# Substitutions in a nanobody directed at a DUF1507 protein

The starting design is a nanobody (VHH) that sits against the helices of a DUF1507 domain-containing protein from Lactobacillales. All structures and outcomes here are computed predictions, not experimental measurements.

Target sequence: MTIQNKDQARQILKQDAEKIYSLINSQKEHLCFAACPAFEEVVDTQLFGLSKQIDFAVQLGILGQEEGHLILSDLETSLNHMYSDYFTQKTTKPLREGGN

Starting nanobody: EVQLLESGGGEVQPGGSLRLSCAASGFTVSDYRMSWYRQAPGKQREWVSTILYIGGTLYAESVKGRFTISRDNAKNTLYLQMSSLRAEDTAVYYCARSDPSGPRRYRPLDTDVWGQGTLVTVKP

The two are predicted to dock like this:
């Protein structure tokens, strides 16, 4: 694996993560959709798929473990933020009660 | 040596605009999750905005629609464009770098580098 190929693989994974971020963010205007099972299933499926791609890339040394963690953490953070915004704007029910 | 240096603070009228800059040295801004925080006198430091490693942006509800975080990789600089400023925005603003080795689901984001801050005063 050449340095250029590793950089290309890294950029592809980041672009895929950006697409998932955009999916999460694009549903903000449709708050019922963001809380609906169909939205959750789509987002969970995309995150699972990406997490497996990242795990594979880390095992092959294409991606550093810290970078892989950062990508997935970014997406989890944006999802938690979106749910927090949804419940704050709509009701008094928080997205995560006492969560870590 | 890793450093963050904020600039662009000053005095402004309500409804006015300012652009804060955070020049980074010793690391590449685009390799990290970067944030702005602020601290008003007598209050705890509060989160304002984050630009994610993957490029997405997040905002505290109090600044959403008024502030824009961005980065310029060529200048290795983080920005906060502030508009429609209000008296409650008066604070020292800090640039911060998140520690990428922290737990996957940590809260708050572990910050390993802080700037010295730049004062923003919105005059009544």

Numbering is sequential along each chain and follows no antibody scheme. The binder's CDR2 supplies much of the interface, with Leu52, Tyr53 and Ile54 gathered around target Asp74. In CDR1, Arg33 forms a salt bridge with the same aspartate. In CDR3, Pro100 rests on target Leu70 and Arg105 pairs with target Glu76. Each variant is built on and compared with the template, the best design so far.

## 1. Pro108Tyr

Pro108Tyr is predicted to be neutral. Neither proline nor the larger tyrosine holds a steady contact with the target from this CDR3 position, and the starting design remains the template.

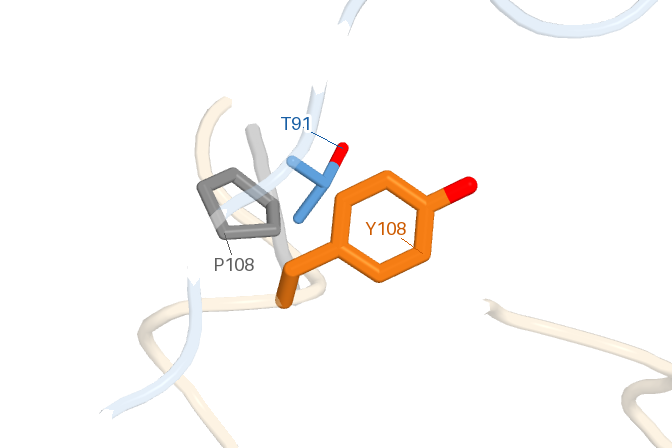
Pro108Tyr near target Thr91, with the old binder laid onto the new pose (old side chain gray, new orange, target blue). Only one of the repeated predictions is pictured each time, with dashes for its possible hydrogen bonds; some don't hold up in repeat predictions, and the text doesn't count them.

## 2. Leu52Lys + Arg105Tyr

This pair is expected to hurt badly. Binder Leu52 lies against target Tyr21 and Asp74, and binder Arg105 bridges to target Glu76; the variant has no reliable placement. Burying a lysine or losing the salt bridge could each be responsible.

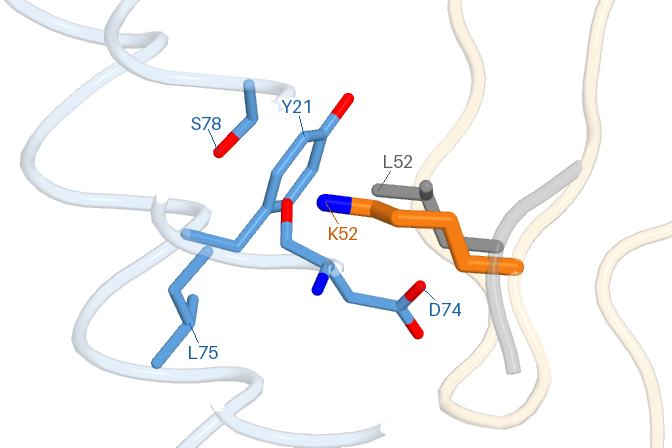
Leu52Lys laid onto the earlier pose, with target Tyr21, Asp74, Leu75 and Ser78.

## 3. Tyr53His + Gly102Ser

The variant comes out far behind in the prediction, with its position on the target uncertain. Binder Tyr53 touches target Lys14, Leu70 and Ile71 and hydrogen-bonds to Glu67, whereas binder Gly102 has no steady partner. The smaller, more polar histidine may cover that patch poorly.

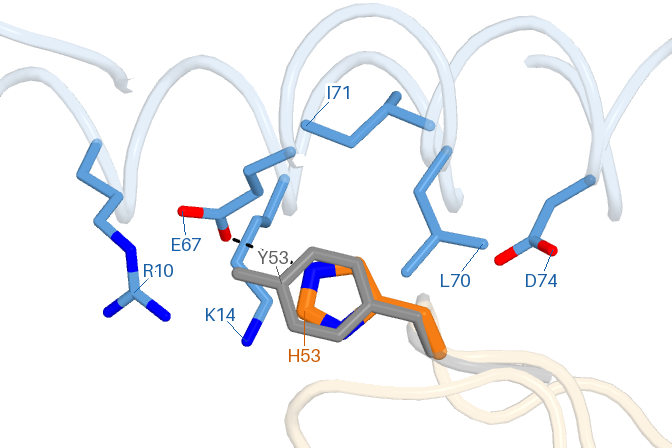
Tyr53His among target Lys14, Glu67, Leu70 and Ile71.

## 4. Arg33Gln + Pro100Val

Together these substitutions are predicted to be beneficial. Binder Gln33 trades the salt bridge for hydrogen bonds to target Asp74, Thr77 and the Ser73 backbone. Binder Val100 keeps the contact with target Leu70 and adds backbone hydrogen bonds with His69 and Ser73, perhaps because valine, unlike proline, has an amide hydrogen and a less constrained backbone.

The pose shifts, bringing binder Leu52, Leu58 and Leu109 against target Thr77, while losses include the salt bridge from binder Lys64 to target Asp85. Neither substitution can be credited alone, and both enter the template.

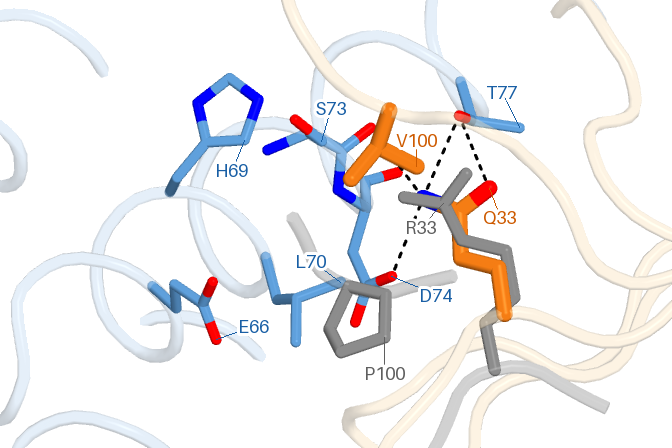
Arg33Gln + Pro100Val with target His69, Leu70, Ser73, Asp74 and Thr77.

## 5. Pro108Tyr

On the new template, Pro108Tyr makes no appreciable difference to the prediction. Although the pose moves, neither residue finds a lasting partner on the target, and proline stays.

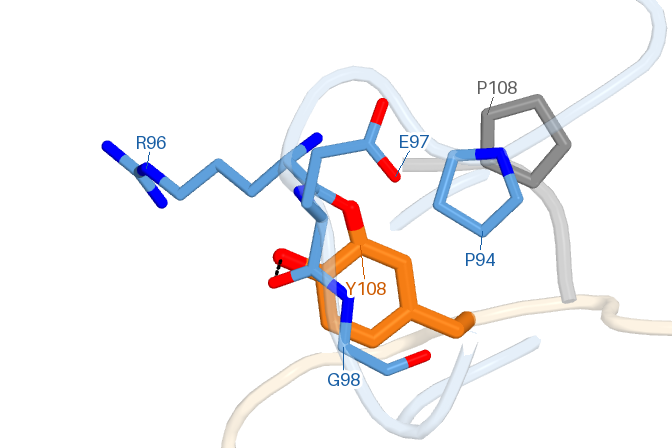
Pro108Tyr near target Pro94, Arg96, Glu97 and Gly98, with the old binder laid onto the new pose.

## 6. Gln33Asp + Tyr106Lys

This combination is predicted to be deleterious. The binder adopts a different pose, in which its Asp33 lies against target Phe87 and near the like-charged Glu40. Binder Tyr106 had a backbone hydrogen bond with target Asn80 and a contact with Tyr83, and lysine keeps neither. Repulsion between the new aspartate and target Asp74 may disfavor the earlier pose.

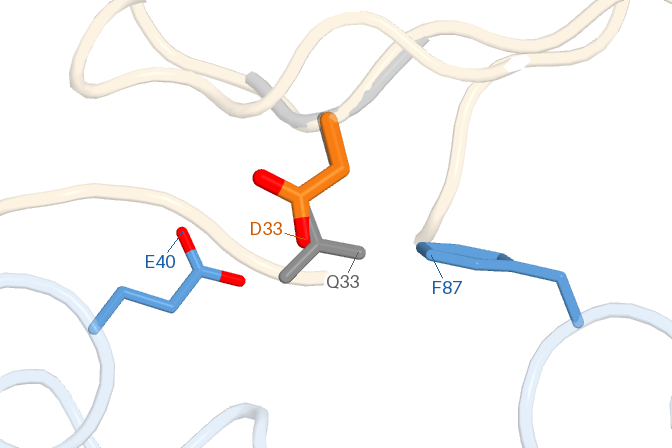
Gln33Asp with target Glu40 and Phe87, the old binder laid onto the new pose.

## 7. Thr57Tyr + Leu58Thr

The prediction puts this variant far behind, and no dependable pose emerges. In the template, Thr57 makes a backbone hydrogen bond with target Tyr21, and Leu58 covers target Thr77 and His81. Tyrosine may crowd the first site, or threonine may be too short and polar for the second.

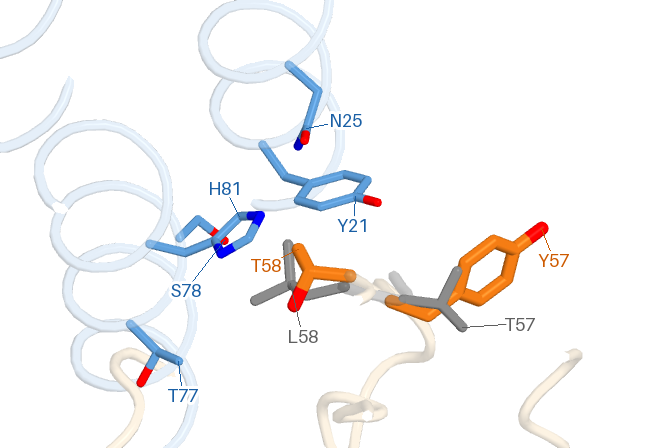
Thr57Tyr + Leu58Thr laid onto the earlier pose, with target Tyr21, Asn25, Thr77 and His81.

## 8. Ile54Arg + Arg104Glu

These substitutions are expected to hurt severely, leaving the complex ill defined. Binder Ile54 fits against target Ala17, Glu18 and Asp74, where a long, charged arginine may lack room. Binder Arg104 has a backbone hydrogen bond with target Asn80, and reversing its charge beside an acidic helix could also contribute.

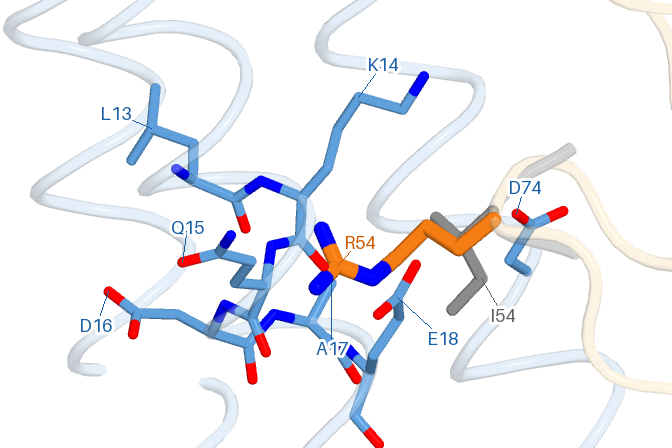
Ile54Arg laid onto the earlier pose, with target Lys14, Ala17, Glu18 and Asp74.

## 9. Gly102Ser

Alone, Gly102Ser comes out ahead in the prediction and joins the template. The glycine only grazes target His69 and the serine has no steady partner, so direct contacts do not explain the gain. Elsewhere, binder Arg105 settles against target Glu76 and binder Leu109 loosens from target Thr77. Serine may act by restricting the loop's flexibility. The result also points to Tyr53His as the likely problem in variant 3.

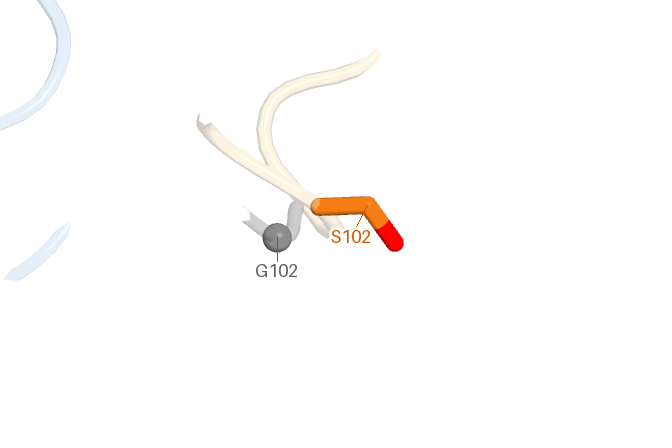
Gly102Ser, with no target residue close enough to be drawn.

## 10. Arg107Ser + Leu109Pro

This pair is predicted to be neutral and is not kept. Binder Ser107 preserves the backbone hydrogen bond with target Asn80, suggesting that the arginine side chain is dispensable. Binder Pro109, like the leucine, merely brushes target Thr77. Binder Gln33 loses some contact with target Ser73 and Asp74 at no evident cost.

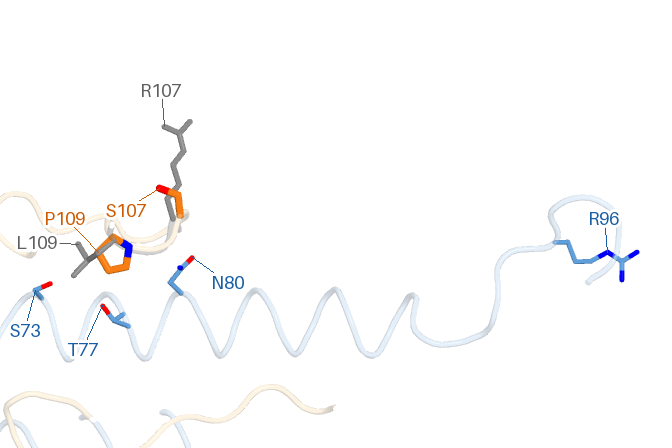
Arg107Ser + Leu109Pro with target Ser73, Thr77, Asn80 and Arg96.

## 11. Leu52Phe + Arg105Phe

The two phenylalanines are predicted to be strongly deleterious, and the binder cannot be placed with confidence. Its Leu52 sits among target Tyr21, Asp74 and Thr77, where a rigid ring may not fit. Its Arg105 forms salt bridges with target Asp44 and Glu76 in the template, which phenylalanine cannot replace.

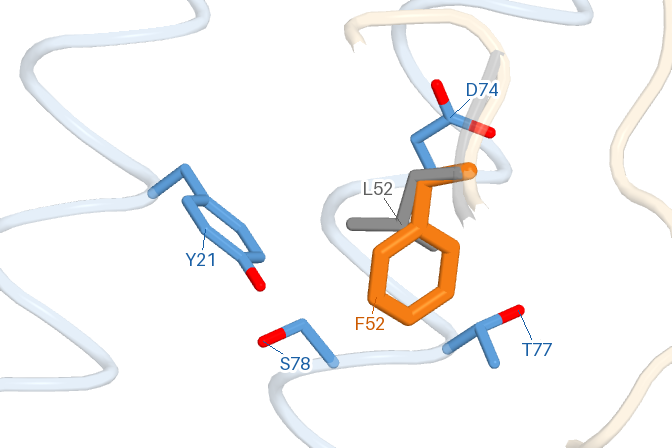
Leu52Phe among target Tyr21, Asp74, Thr77 and Ser78.

## 12. Leu52Tyr + Thr57Leu

This variant falls far behind in the prediction and lacks a trustworthy pose. Both original binder residues meet target Tyr21, Leu52 by close packing and Thr57 through a backbone hydrogen bond. Enlarging them together plausibly crowds that tyrosine.

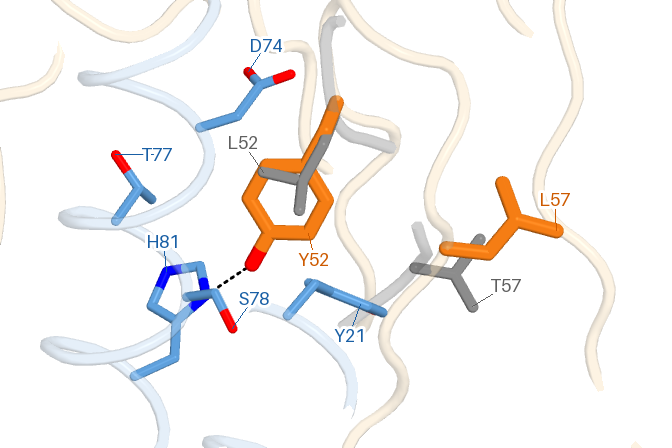
Leu52Tyr + Thr57Leu with target Tyr21, Asp74, Thr77 and His81.

## 13. Leu52Gln + Tyr53Phe

The pair is expected to hurt greatly, with no clear docking arrangement. Glutamine puts a polar amide where binder Leu52 meets target Tyr21, and phenylalanine lacks the hydroxyl with which binder Tyr53 can bond to target Glu67. Sizes change little, so chemistry probably matters at one or both sites.

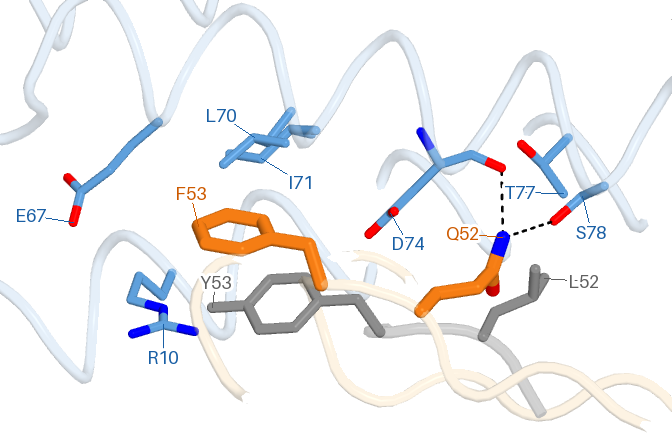
Leu52Gln + Tyr53Phe with target Glu67, Leu70, Ile71, Asp74 and Thr77.

## 14. Pro108Tyr

Pro108Tyr again comes out level with the template and is set aside. Proline lightly touches target Asn80, and tyrosine also skims His81. New contacts from binder Leu58 and Tyr59 to target Ser78 and His81, respectively, bring no net predicted benefit.

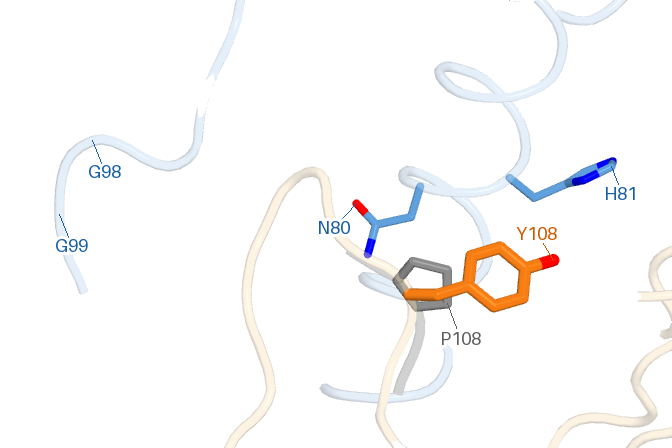
Pro108Tyr near target Asn80, His81, Gly98 and Gly99.

## 15. Pro103Tyr + Arg107Ser

These substitutions are expected to help, and both pass into the template. Binder Pro103 contacts only target Ser73, whereas tyrosine spreads across His69, Leu72 and Ser73. Binder Ser107 gives up the backbone hydrogen bond with target Asn80 and just reaches Glu76.

Nearby, binder Val100 trades target Ser73 for Glu66, binder Tyr106 gains a backbone hydrogen bond with target Glu76, and binder Gln33 loses some contacts. The broad aromatic ring is a plausible source of the gain, but it is not tested alone.

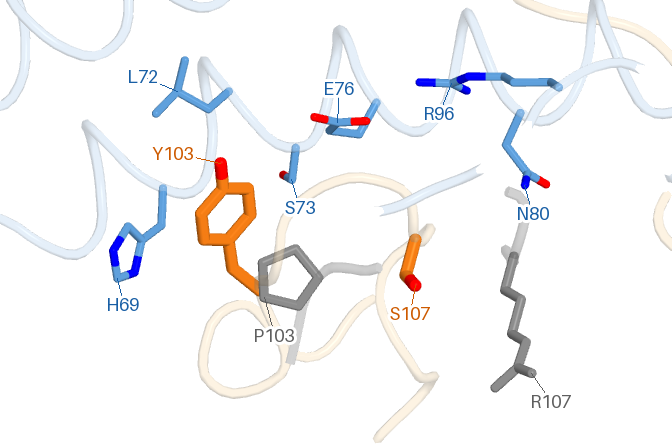
Pro103Tyr + Arg107Ser with target His69, Leu72, Ser73, Glu76 and Asn80.

## 16. Val100Pro + Tyr106Phe

This combination is predicted to be highly deleterious. Binder Val100 lies against target Glu66, His69 and Leu70, but proline scarcely reaches His69. Binder Phe106 meets target Thr77 and His81 instead of bonding to Glu76. Binder Tyr103 and Leu109 also lose contacts, suggesting that CDR3 as a whole is displaced.

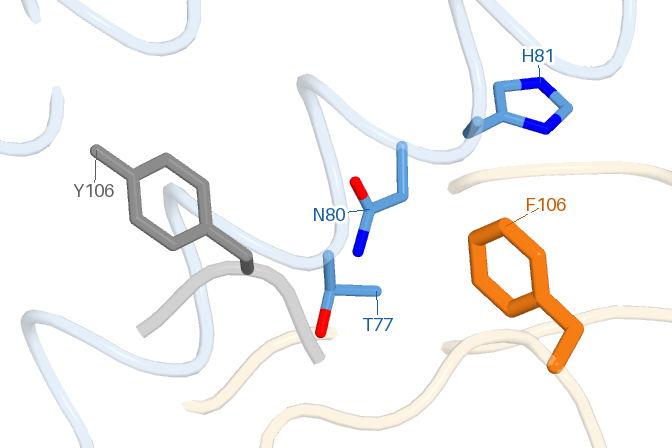
Tyr106Phe with target Thr77, Asn80 and His81, the old binder laid onto the new pose.

## 17. Tyr53Trp

Tyr53Trp by itself comes out far behind in the prediction, without a reliable pose. Tryptophan is probably too bulky for the site formed by target Lys14, Leu70 and Ile71, and it has no hydroxyl to offer Glu67. Aromatic character alone appears insufficient here.

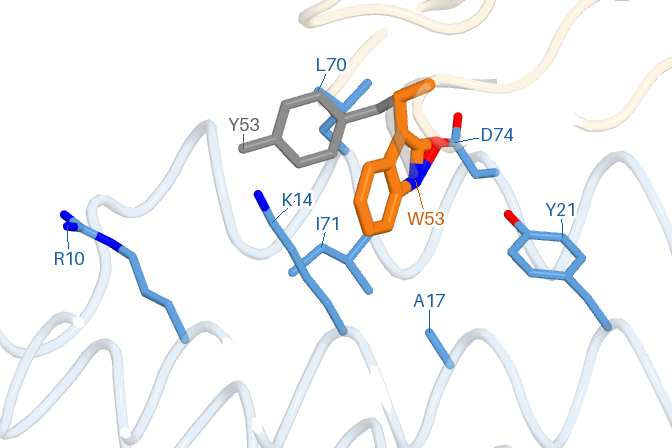
Tyr53Trp among target Lys14, Leu70, Ile71 and Asp74.

## 18. Gln33Arg + Tyr103Ser

The variant is predicted to be very deleterious, and its placement is unresolved. Arginine replaces the binder glutamine that hydrogen-bonds to target Asp74 and Thr77, while serine removes the ring covering target His69, Leu72 and Ser73. The starting design accommodates Arg33, so the loss may reflect the missing ring or arginine's altered surroundings.

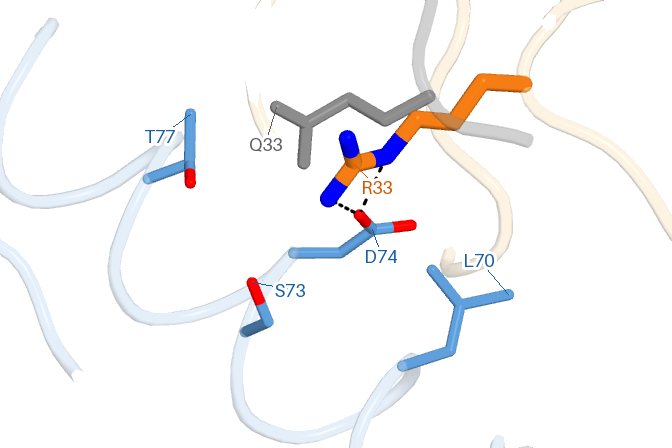
Gln33Arg with target Leu70, Ser73, Asp74 and Thr77.

## 19. Gln33Arg + Leu52His

This pair is expected to hurt sharply and yields no convincing complex. Binder Gln33 and Leu52 both engage target Asp74 and Thr77. A longer, charged side chain and a polar ring may disrupt that shared site, though their effects cannot be separated.

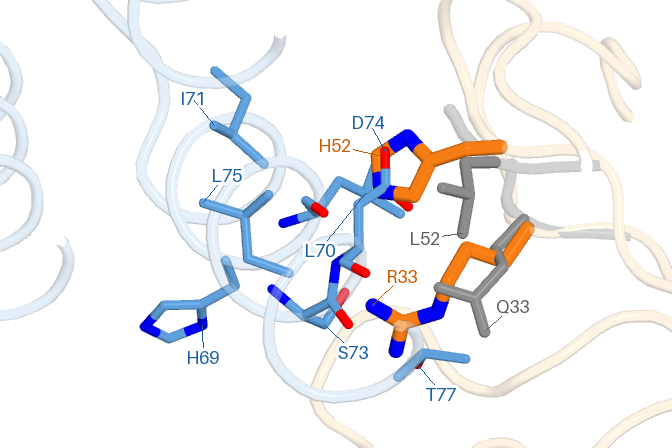
Gln33Arg + Leu52His laid onto the earlier pose, with target Leu70, Ser73, Asp74 and Thr77.

## The resulting design

Variant 15 is the best overall, carrying Arg33Gln + Pro100Val + Gly102Ser + Pro103Tyr + Arg107Ser. It comes out far ahead of the starting design in the prediction, and its interface is modelled with moderate confidence.

Final nanobody: EVQLLESGGGEVQPGGSLRLSCAASGFTVSDYQMSWYRQAPGKQREWVSTILYIGGTLYAESVKGRFTISRDNAKNTLYLQMSSLRAEDTAVYYCARSDVSSYRRYSPLDTDVWGQGTLVTVKP

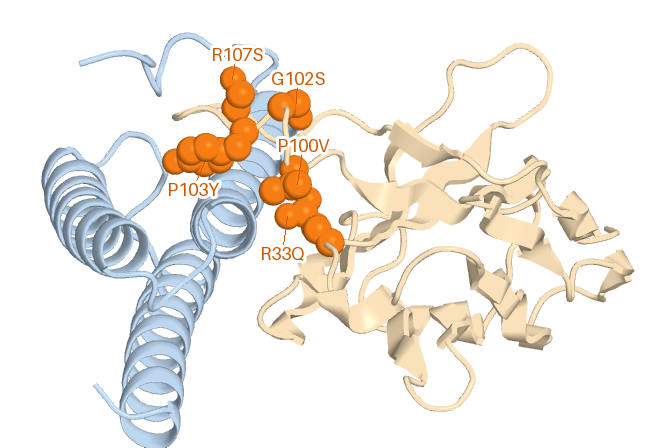
The final complex, with the target pale blue, the binder pale orange and side chains that differ from the start as orange spheres.

## What the target wants from a binder

The predictions favor an intact CDR2: Leu52 against target Tyr21, Asp74 and Thr77, Tyr53 across target Glu67, Leu70 and Ile71, and Ile54 beside target Ala17, supported by binder Thr57 and Leu58. This suggests a need for medium-sized aliphatic side chains flanking a tyrosine. Every variant that alters this loop falls far behind, although only Tyr53Trp is tested alone.

Elsewhere on the binder, the predictions favor a neutral hydrogen-bonding glutamine at 33 together with valine at 100, serine at 102, and tyrosine at 103 together with serine at 107. Positions 33, 100 and 103 thereby follow the target helix from Glu66 to Thr77. Binder position 108 accepts proline or tyrosine about equally. The changes to avoid, inferred mostly from paired substitutions, are added bulk or charge in CDR2, a charged residue at 33, proline at 100 and a small polar side chain at 103.